# A minibinder against bacterial phosphopantetheine adenylyltransferase

A phenylalanine on a helix marked the site addressed on this enzyme of coenzyme A biosynthesis. The binder was a 65-residue miniprotein that presented a β-sheet and a loop to it. All structures and binding effects here were computed, and experiments might show something different.

Target sequence: MKIIYPGSFDPMTLGHLDILTRASNLFDEVLVVVAQNAEKQYLFTPDERVALIKQSCSTLNNISVHQTDGLIVDFAKQHGTKLILRSARNSHDMEFESQLAFMNRTLSPAIETLLMPCSPEFNNISSSLIKEIVQSGGDASRFLPTPVMQALAQKLRG

Starting binder: DRYGRYGVKIYRARNASGDYVYFIFFYDDDDDDYYDAFHVTVPASASEEEARERVEAAIEARLRR

In silico complex, binder last:
Amino acid sequence: MKIIYPGSFDPMTLGHLDILTRASNLFDEVLVVVAQNAEKQYLFTPDERVALIKQSCSTLNNISVHQTDGLIVDFAKQHGTKLILRSARNSHDMEFESQLAFMNRTLSPAIETLLMPCSPEFNNISSSLIKEIVQSGGDASRFLPTPVMQALAQKLRG
Amino acid sequence: DRYGRYGVKIYRARNASGDYVYFIFFYDDDDDDYYDAFHVTVPASASEEEARERVEAAIEARLRR
Repeated sequence: MKIIYPGSFDPMTLGHLDILTRASNLFDEVLVVVAQNAEKQYLFTPDERVALIKQSCSTLNNISVHQTDGLIVDFAKQHGTKLILRSARNSHDMEFESQLAFMNRTLSPAIETLLMPCSPEFNNISSSLIKEIVQSGGDASRFLPTPVMQALAQKLRG
Repeated sequence: DRYGRYGVKIYRARNASGDYVYFIFFYDDDDDDYYDAFHVTVPASASEEEARERVEAAIEARLRR
């Protein structure tokens, strides 16, 4: 049984890695999909994000990493999968993810979304917090996989 | 589309009744956190102009709360 785990992953955090690790223990295959919003500015390119995810997940043997600029339901159809994994840190995320899941099912009725609660130790991680810490010269390593922290430090250092 | 500091993405889908469902997602350009999301169902009989007006009014009402 395959499941798709889509996200921006800009960058991948320890929260994302926790969800992915848990999913890898439950499903036969997890397709990690780097999604793009053309109207949004990203810190890392899609290729950089794919590479960082691969480096951070090297101990997981049932993961593949992909990218798309289209709708995730279309990606799911192209790869013969019907399940989308999303995570939520809090009730606000749950409300948002419910609307996204409703949209995806309306677009493709065979698609189902599974919501996995974030582990409590990771529910305060956000990309904005990480960017603030690193821009202030702080150490964000407690929130990031080592390859991601190194890449982020290099990108912001110039 | 922009509404203050938030970016807005709007998607349209047709439900089983043939009506249009507009899905509205608010995001912040400066980070990955989503601000809010909701949907508006518009009858298929509505004109494109009427649908746009209903969606825009719903967005404005949502942002005021």

That phenylalanine, target F96, shared a largely hydrophobic surface with L100, F102, M103 and L107, bordered by polar loops. Binder strands 2 to 4 lay against this surface, and the acidic loop between strands 3 and 4 reached target K40 and R89. Each step introduced several substitutions into the best design so far, called the template, so their individual effects could only be inferred.

Step 1. Y11S, F23V and F25Y altered the sheet, where Y11 had touched target L71 and M103, F23 had lain against F102, M103 and T106, and F25 had covered F96, Q99, L100 and M103. The predicted affinity, set against the template, came out far behind. No reliable binding mode emerged. Shrinking two aromatics and adding a hydroxyl to a third probably spoiled the hydrophobic fit.

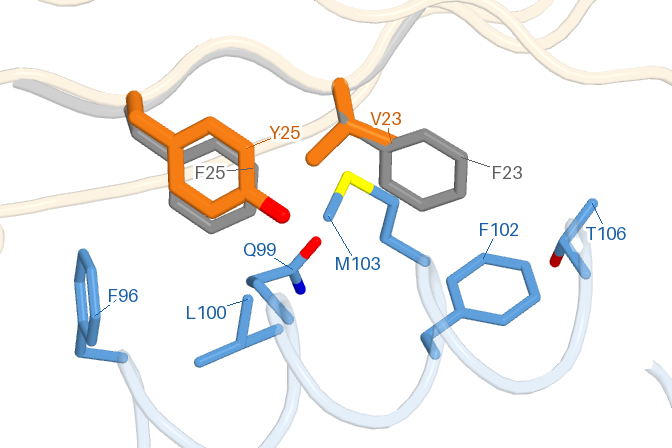
Binder F25Y and F23V overlaid on the template's pose near target F96, L100, F102 and M103, with old side chains gray, new ones orange and target residues blue. These views use one predicted model apiece and draw its polar contacts as dashes; only those that persist from model to model count as bonds in the text.

Step 2. Y11Q replaced the strand 2 tyrosine beside target L71 and M103, while A44G changed a loop residue with no lasting target contact. Carrying both, the binder was predicted to bind better and became the template. Q11 rested on M103 and L107. The backbone of binder D1 gained a hydrogen bond to target E39, while K9 and Y27 lost theirs to N37 and E39. A flexible, polar side chain may have suited the edge of the hydrophobic patch.

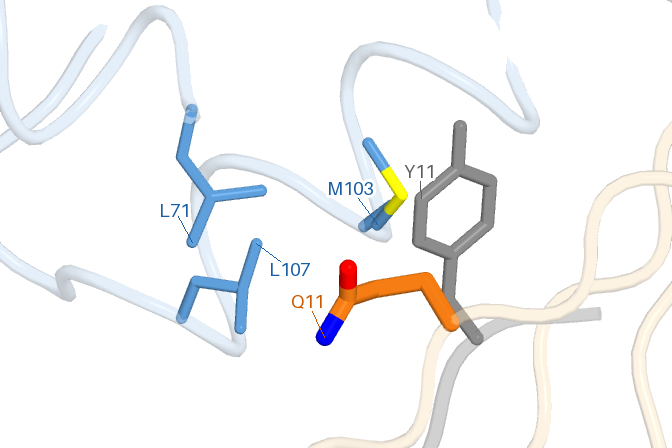
Binder Y11Q with target L71, M103 and L107.

Step 3. R14N changed a strand 2 residue that grazed target T106, and Y34I changed a loop residue resting on F96. The pair was modelled as affinity-reducing and was dropped. N14 still grazed T106, and I34 kept the F96 contact while hydrogen-bonding to H92 through its backbone. The contacts did not explain the loss.

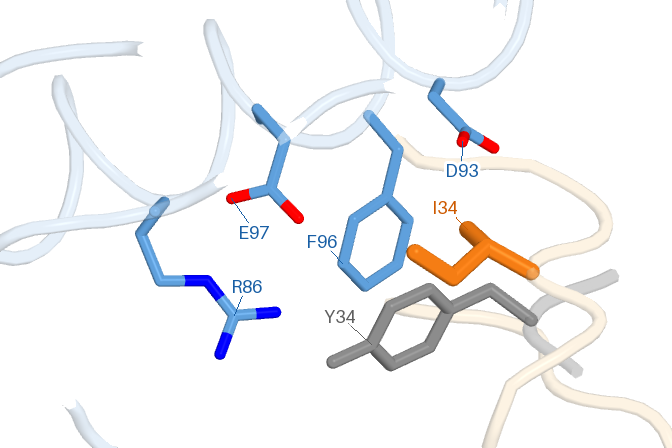
Binder Y34I with target R86, D93, F96 and E97.

Step 4. R12K, D31T and H39Y came together. R12 had brushed target L107, and D31 had brushed K40, S127 and S128. H39, on strand 4, had hydrogen-bonded to Q99 and leaned on F102. The computed affinity came out behind the template's. The binder sat differently, with K12 forming a salt bridge to E39, T31 just reaching H92, and Y39 lying on M103, T106 and L107. These new contacts apparently did not make up for the original arrangement.

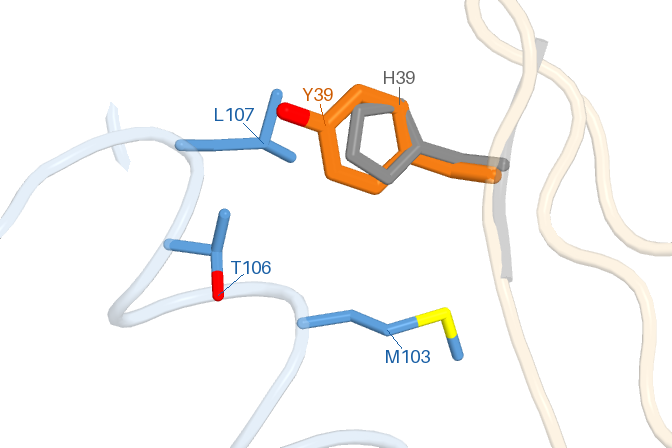
Binder H39Y near target M103, T106 and L107, with the template overlaid on the variant's pose.

Step 5. D31T and D33R replaced two loop aspartates, the first marginal to the interface and the second in a salt bridge with target R89. With these, the binder was predicted to bind far worse and could not be placed with confidence. Reversing a charge next to R89 plausibly turned attraction into repulsion.

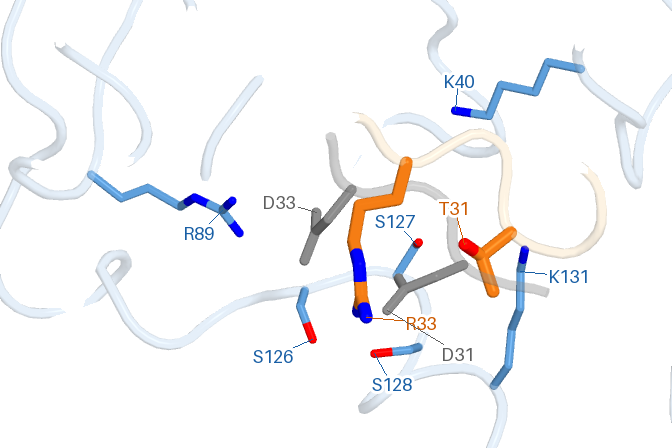
Binder D33R and D31T overlaid on the template's pose near target K40, R89, S126 to S128 and K131.

Step 6. A13Y, D32W and D33W introduced aromatic rings. A13 had fitted against target T106 and L107, D32 had paired with K40 and hydrogen-bonded to S127, and D33 had paired with R89. The combination was strongly affinity-reducing in the prediction. No dependable complex resulted, perhaps because both salt bridges were sacrificed and the tyrosine crowded a space that had held a methyl group.

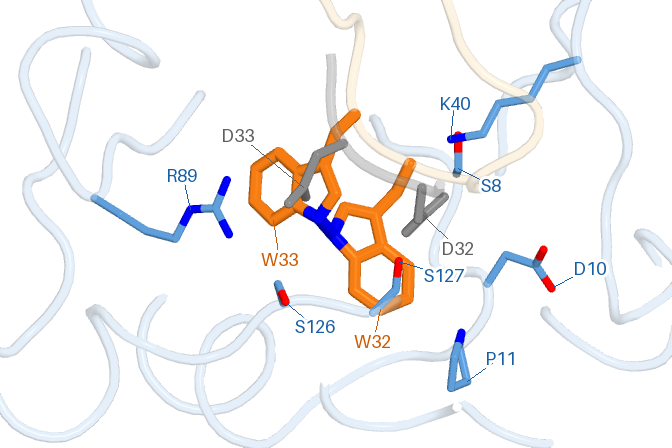
Binder D32W and D33W overlaid on the template's pose near target D10, K40, R89, S126 and S127.

Step 7. Q11Y restored tyrosine where glutamine had touched target M103 and L107, and R14A shortened the side chain skimming T106. The modelled affinity fell behind the template's. Y11 returned to L71 and M103, and A14 still skimmed T106. Binder K9 regained contact with N37, but the bond from D1 to E39 vanished. This mirrored step 2 and suggested a preference for glutamine, although R14A may have contributed.

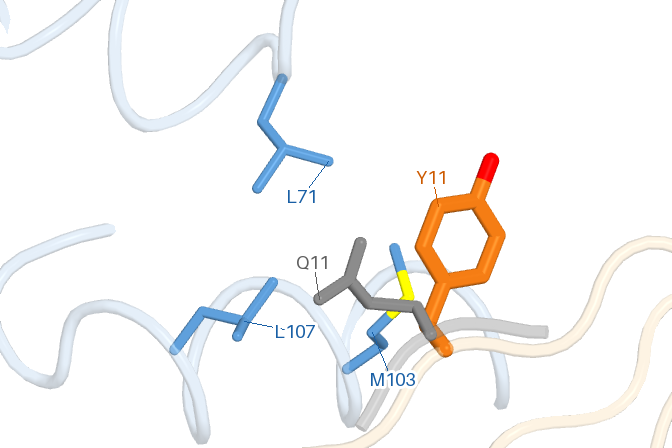
Binder Q11Y with target L71, M103 and L107.

Step 8. F23V, D33Q and A37V changed the ring on target F102, M103 and T106, the aspartate paired with R89, and the strand 4 alanine against F96 and Q99. The resulting binder was expected to bind far worse than the template, and its placement was uncertain. Lost aromatic surface, lost charge or crowding by the branched V37 could each have been responsible.

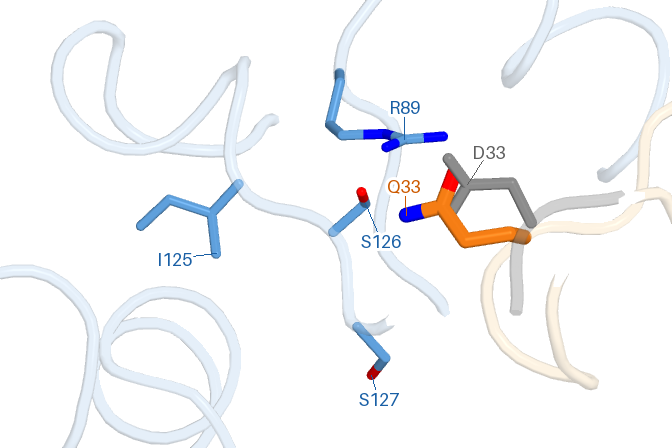
Binder D33Q with target R89, I125, S126 and S127.

Step 9. D31S altered the loop residue glancing off target K40, S127 and S128, and F38Y altered a strand 4 residue that scarcely reached Q99. Together they were computed to reduce affinity greatly, leaving no trustworthy pose. Such slight contacts could not account for this, so an effect on the binder's own structure was possible.

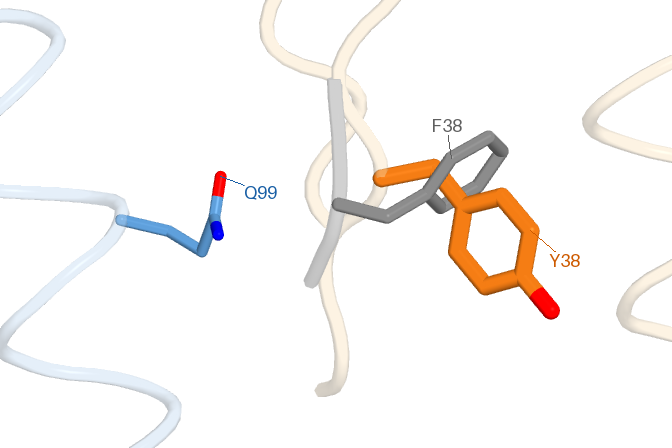
Binder F38Y overlaid on the template's pose near target Q99.

Step 10. K9L and Y27W changed neighboring strands, where K9 had only brushed target N37 and Y27 had only brushed N37 and K40. The predicted affinity came out ahead, and the variant became the template. L9 remained marginal, whereas W27 settled against E39 and K40. The broad indole probably covered the aliphatic parts of these charged side chains better, though the leucine may also have helped.

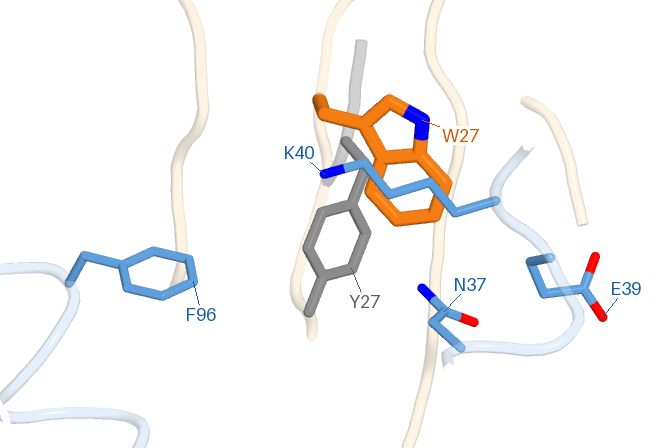
Binder Y27W with target N37, E39, K40 and F96.

Step 11. F25W enlarged the ring on target F96, Q99, L100 and M103, and H39W replaced the histidine that bonded to Q99 and touched F102. Carrying both, the binder was predicted to bind far worse than the template. It found no convincing position on the target. The sheet probably had too little room against the helix for two indoles.

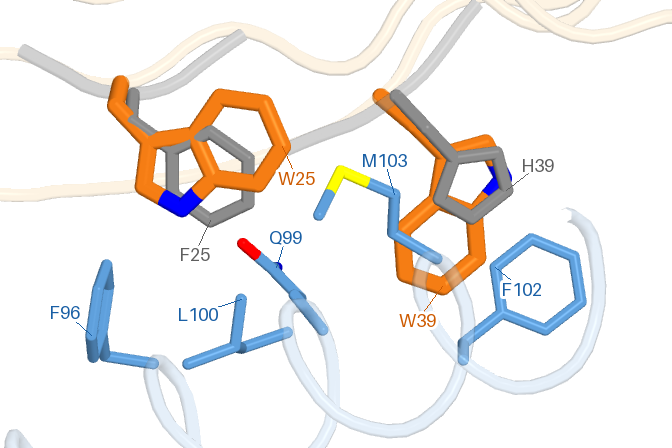
Binder F25W and H39W with target F96, Q99, L100, F102 and M103.

Step 12. V8R changed a strand 2 residue in slight contact with target E39, and F23Q replaced the ring against F102, M103 and T106. This pair was modelled as strongly affinity-reducing, with no reliable complex. An amide was likely a poor stand-in for phenylalanine on this mostly nonpolar surface, whatever the arginine might have offered E39.

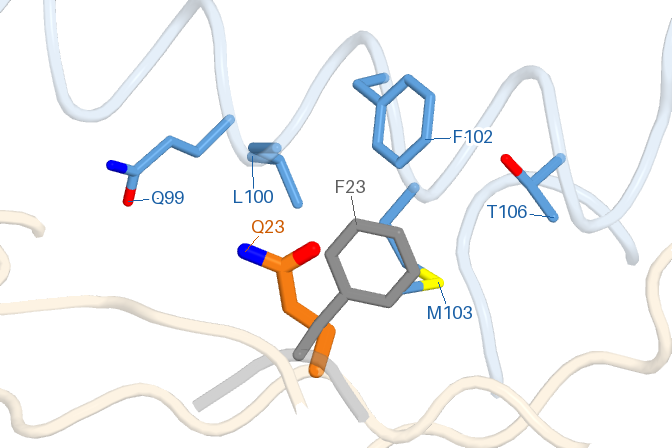
Binder F23Q with target Q99, L100, F102, M103 and T106.

Step 13. F23L, D32T and D33K altered both sheet and loop. F23 had covered target F102, M103 and T106. In this template, D32 had touched S128 and paired with K131, while D33 had only skirted S126 to S128. The computed affinity came out far behind, and the pose was unresolved. Leucine preserved hydrophobicity but not the flat ring, and the loop lost negative charge near a lysine, so either region could have been at fault.

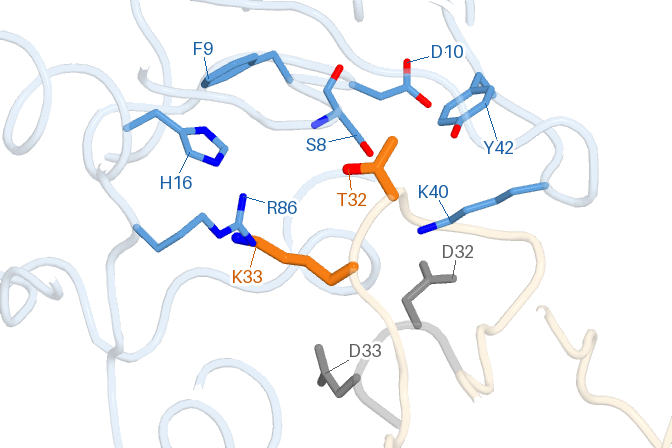
Binder D33K and D32T overlaid on the template's pose near target S8, D10, H16, K40 and R86.

Step 14. L9F, F25K and H39M replaced the leucine grazing target N37, the ring on F96, Q99, L100 and M103, and the histidine at Q99 and F102. With them, the binder was expected to bind far worse and had no credible pose. Burying a lysine in the hydrophobic patch was probably costly, and methionine could not reproduce the histidine's hydrogen bond.

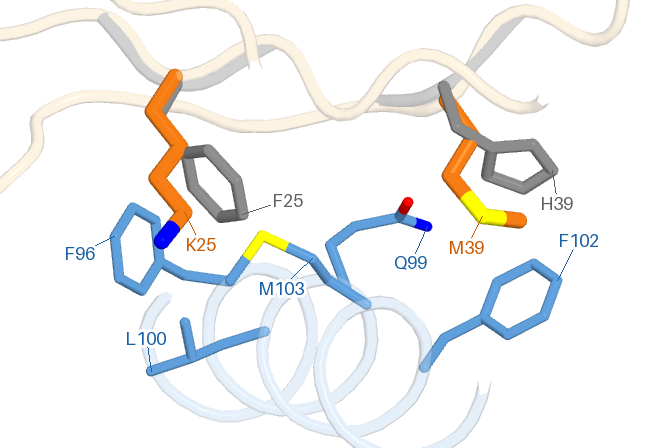
Binder H39M and F25K overlaid on the template's pose near target F96, Q99, L100, F102 and M103.

Step 15. D33N and Y35M changed the loop. D33 had lightly touched target S126 to S128. Y35 had hydrogen-bonded to R89 and D93, made a backbone bond to H92, and rested on H92 and F96. The pair was predicted to be strongly affinity-reducing. N33 gained a hydrogen bond to S128, and binder D32 gained one to the S127 backbone, but M35 scarcely reached H92. Losing the tyrosine's combination of ring and hydroxyl likely outweighed those gains.

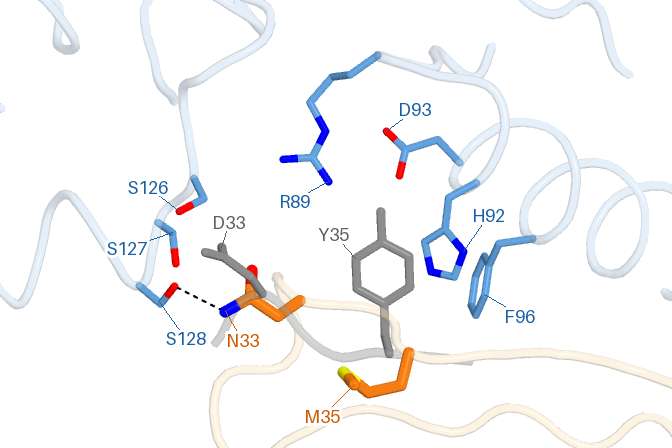
Binder Y35M and D33N with target R89, H92, D93, F96 and S126 to S128.

Step 16. F38I and V42L on strand 4 came with R52E in the binder's helix. F38 had just reached target Q99, and the other two had made no persistent contact. The modelled affinity came out ahead, making this the template. None of the new side chains added contacts. Instead, binder W27 extended to N37, D29 touched Q41 and hydrogen-bonded to its backbone, and F25 left Q99. The benefit seemed indirect, perhaps from a small shift in how the sheet sat.

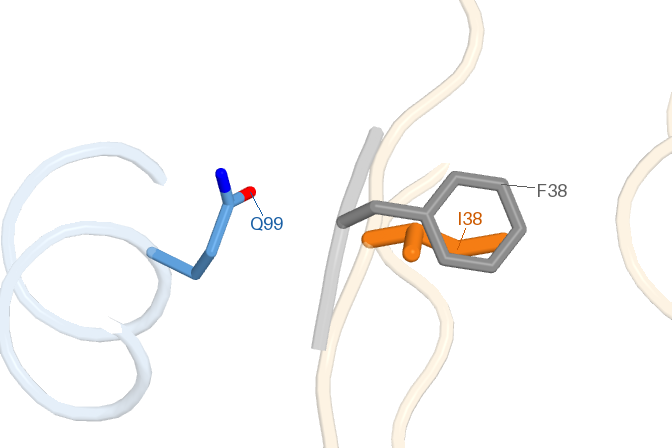
Binder F38I with target Q99.

Step 17. A13V, R14K and W27Y changed the alanine against target T106 and L107, the arginine skimming T106, and the tryptophan on N37, E39 and K40. Carrying these, the binder was predicted to bind far worse than the template. V13 and K14 kept their predecessors' contacts, but Y27 held only K40. Binder D32 left S127 and K131, bonding to target S8 and approaching the like charge of D10. Reduced coverage at position 27 and the displaced aspartate probably both mattered.

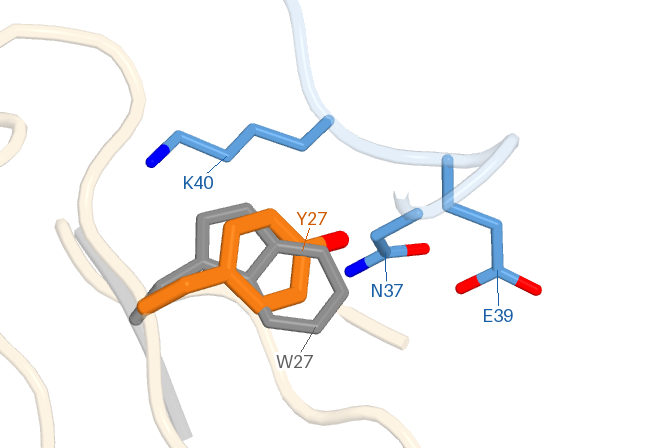
Binder W27Y with target N37, E39 and K40.

The best design was the template from step 16, carrying K9L, Y11Q, Y27W, F38I, V42L, A44G and R52E. Its interface was modelled with confidence, and its predicted binding was far better than the starting binder's.

Final binder: DRYGRYGVLIQRARNASGDYVYFIFFWDDDDDDYYDAIHVTLPGSASEEEAEERVEAAIEARLRR

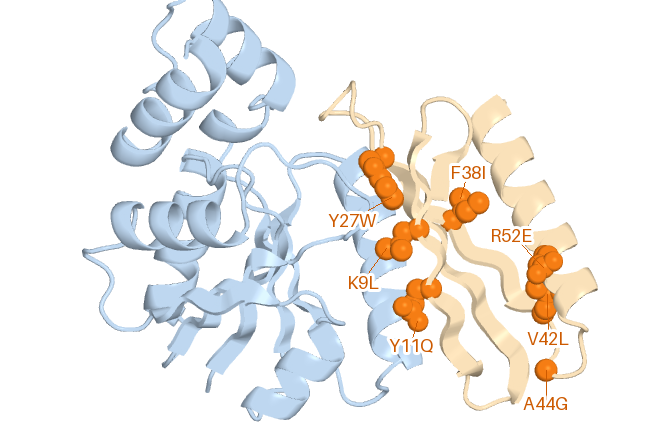
The final complex, with the target pale blue, the binder pale orange and side chains differing from the start as orange spheres.

Overall, the predictions favored a close-fitting hydrophobic center. Binder F23 and F25 covered target F96, L100, F102, M103 and T106, flanked by the small A13 and A37, while H39 hydrogen-bonded to Q99. Every variant that altered one of these positions fared worse, though always with other substitutions present. At the margins, the favored designs had glutamine at 11 beside target M103 and tryptophan at 27 across N37, E39 and K40.

In the loop, the predictions favored tyrosine at 35, which engaged target R89, H92, D93 and F96, and aspartates at 32 and 33, which together ended up bonding to S126 to S128 and K131. They argued against shrinking the central phenylalanines or making them polar, adding bulk against the target helix, and replacing the loop's acids with neutral, bulky or positive side chains.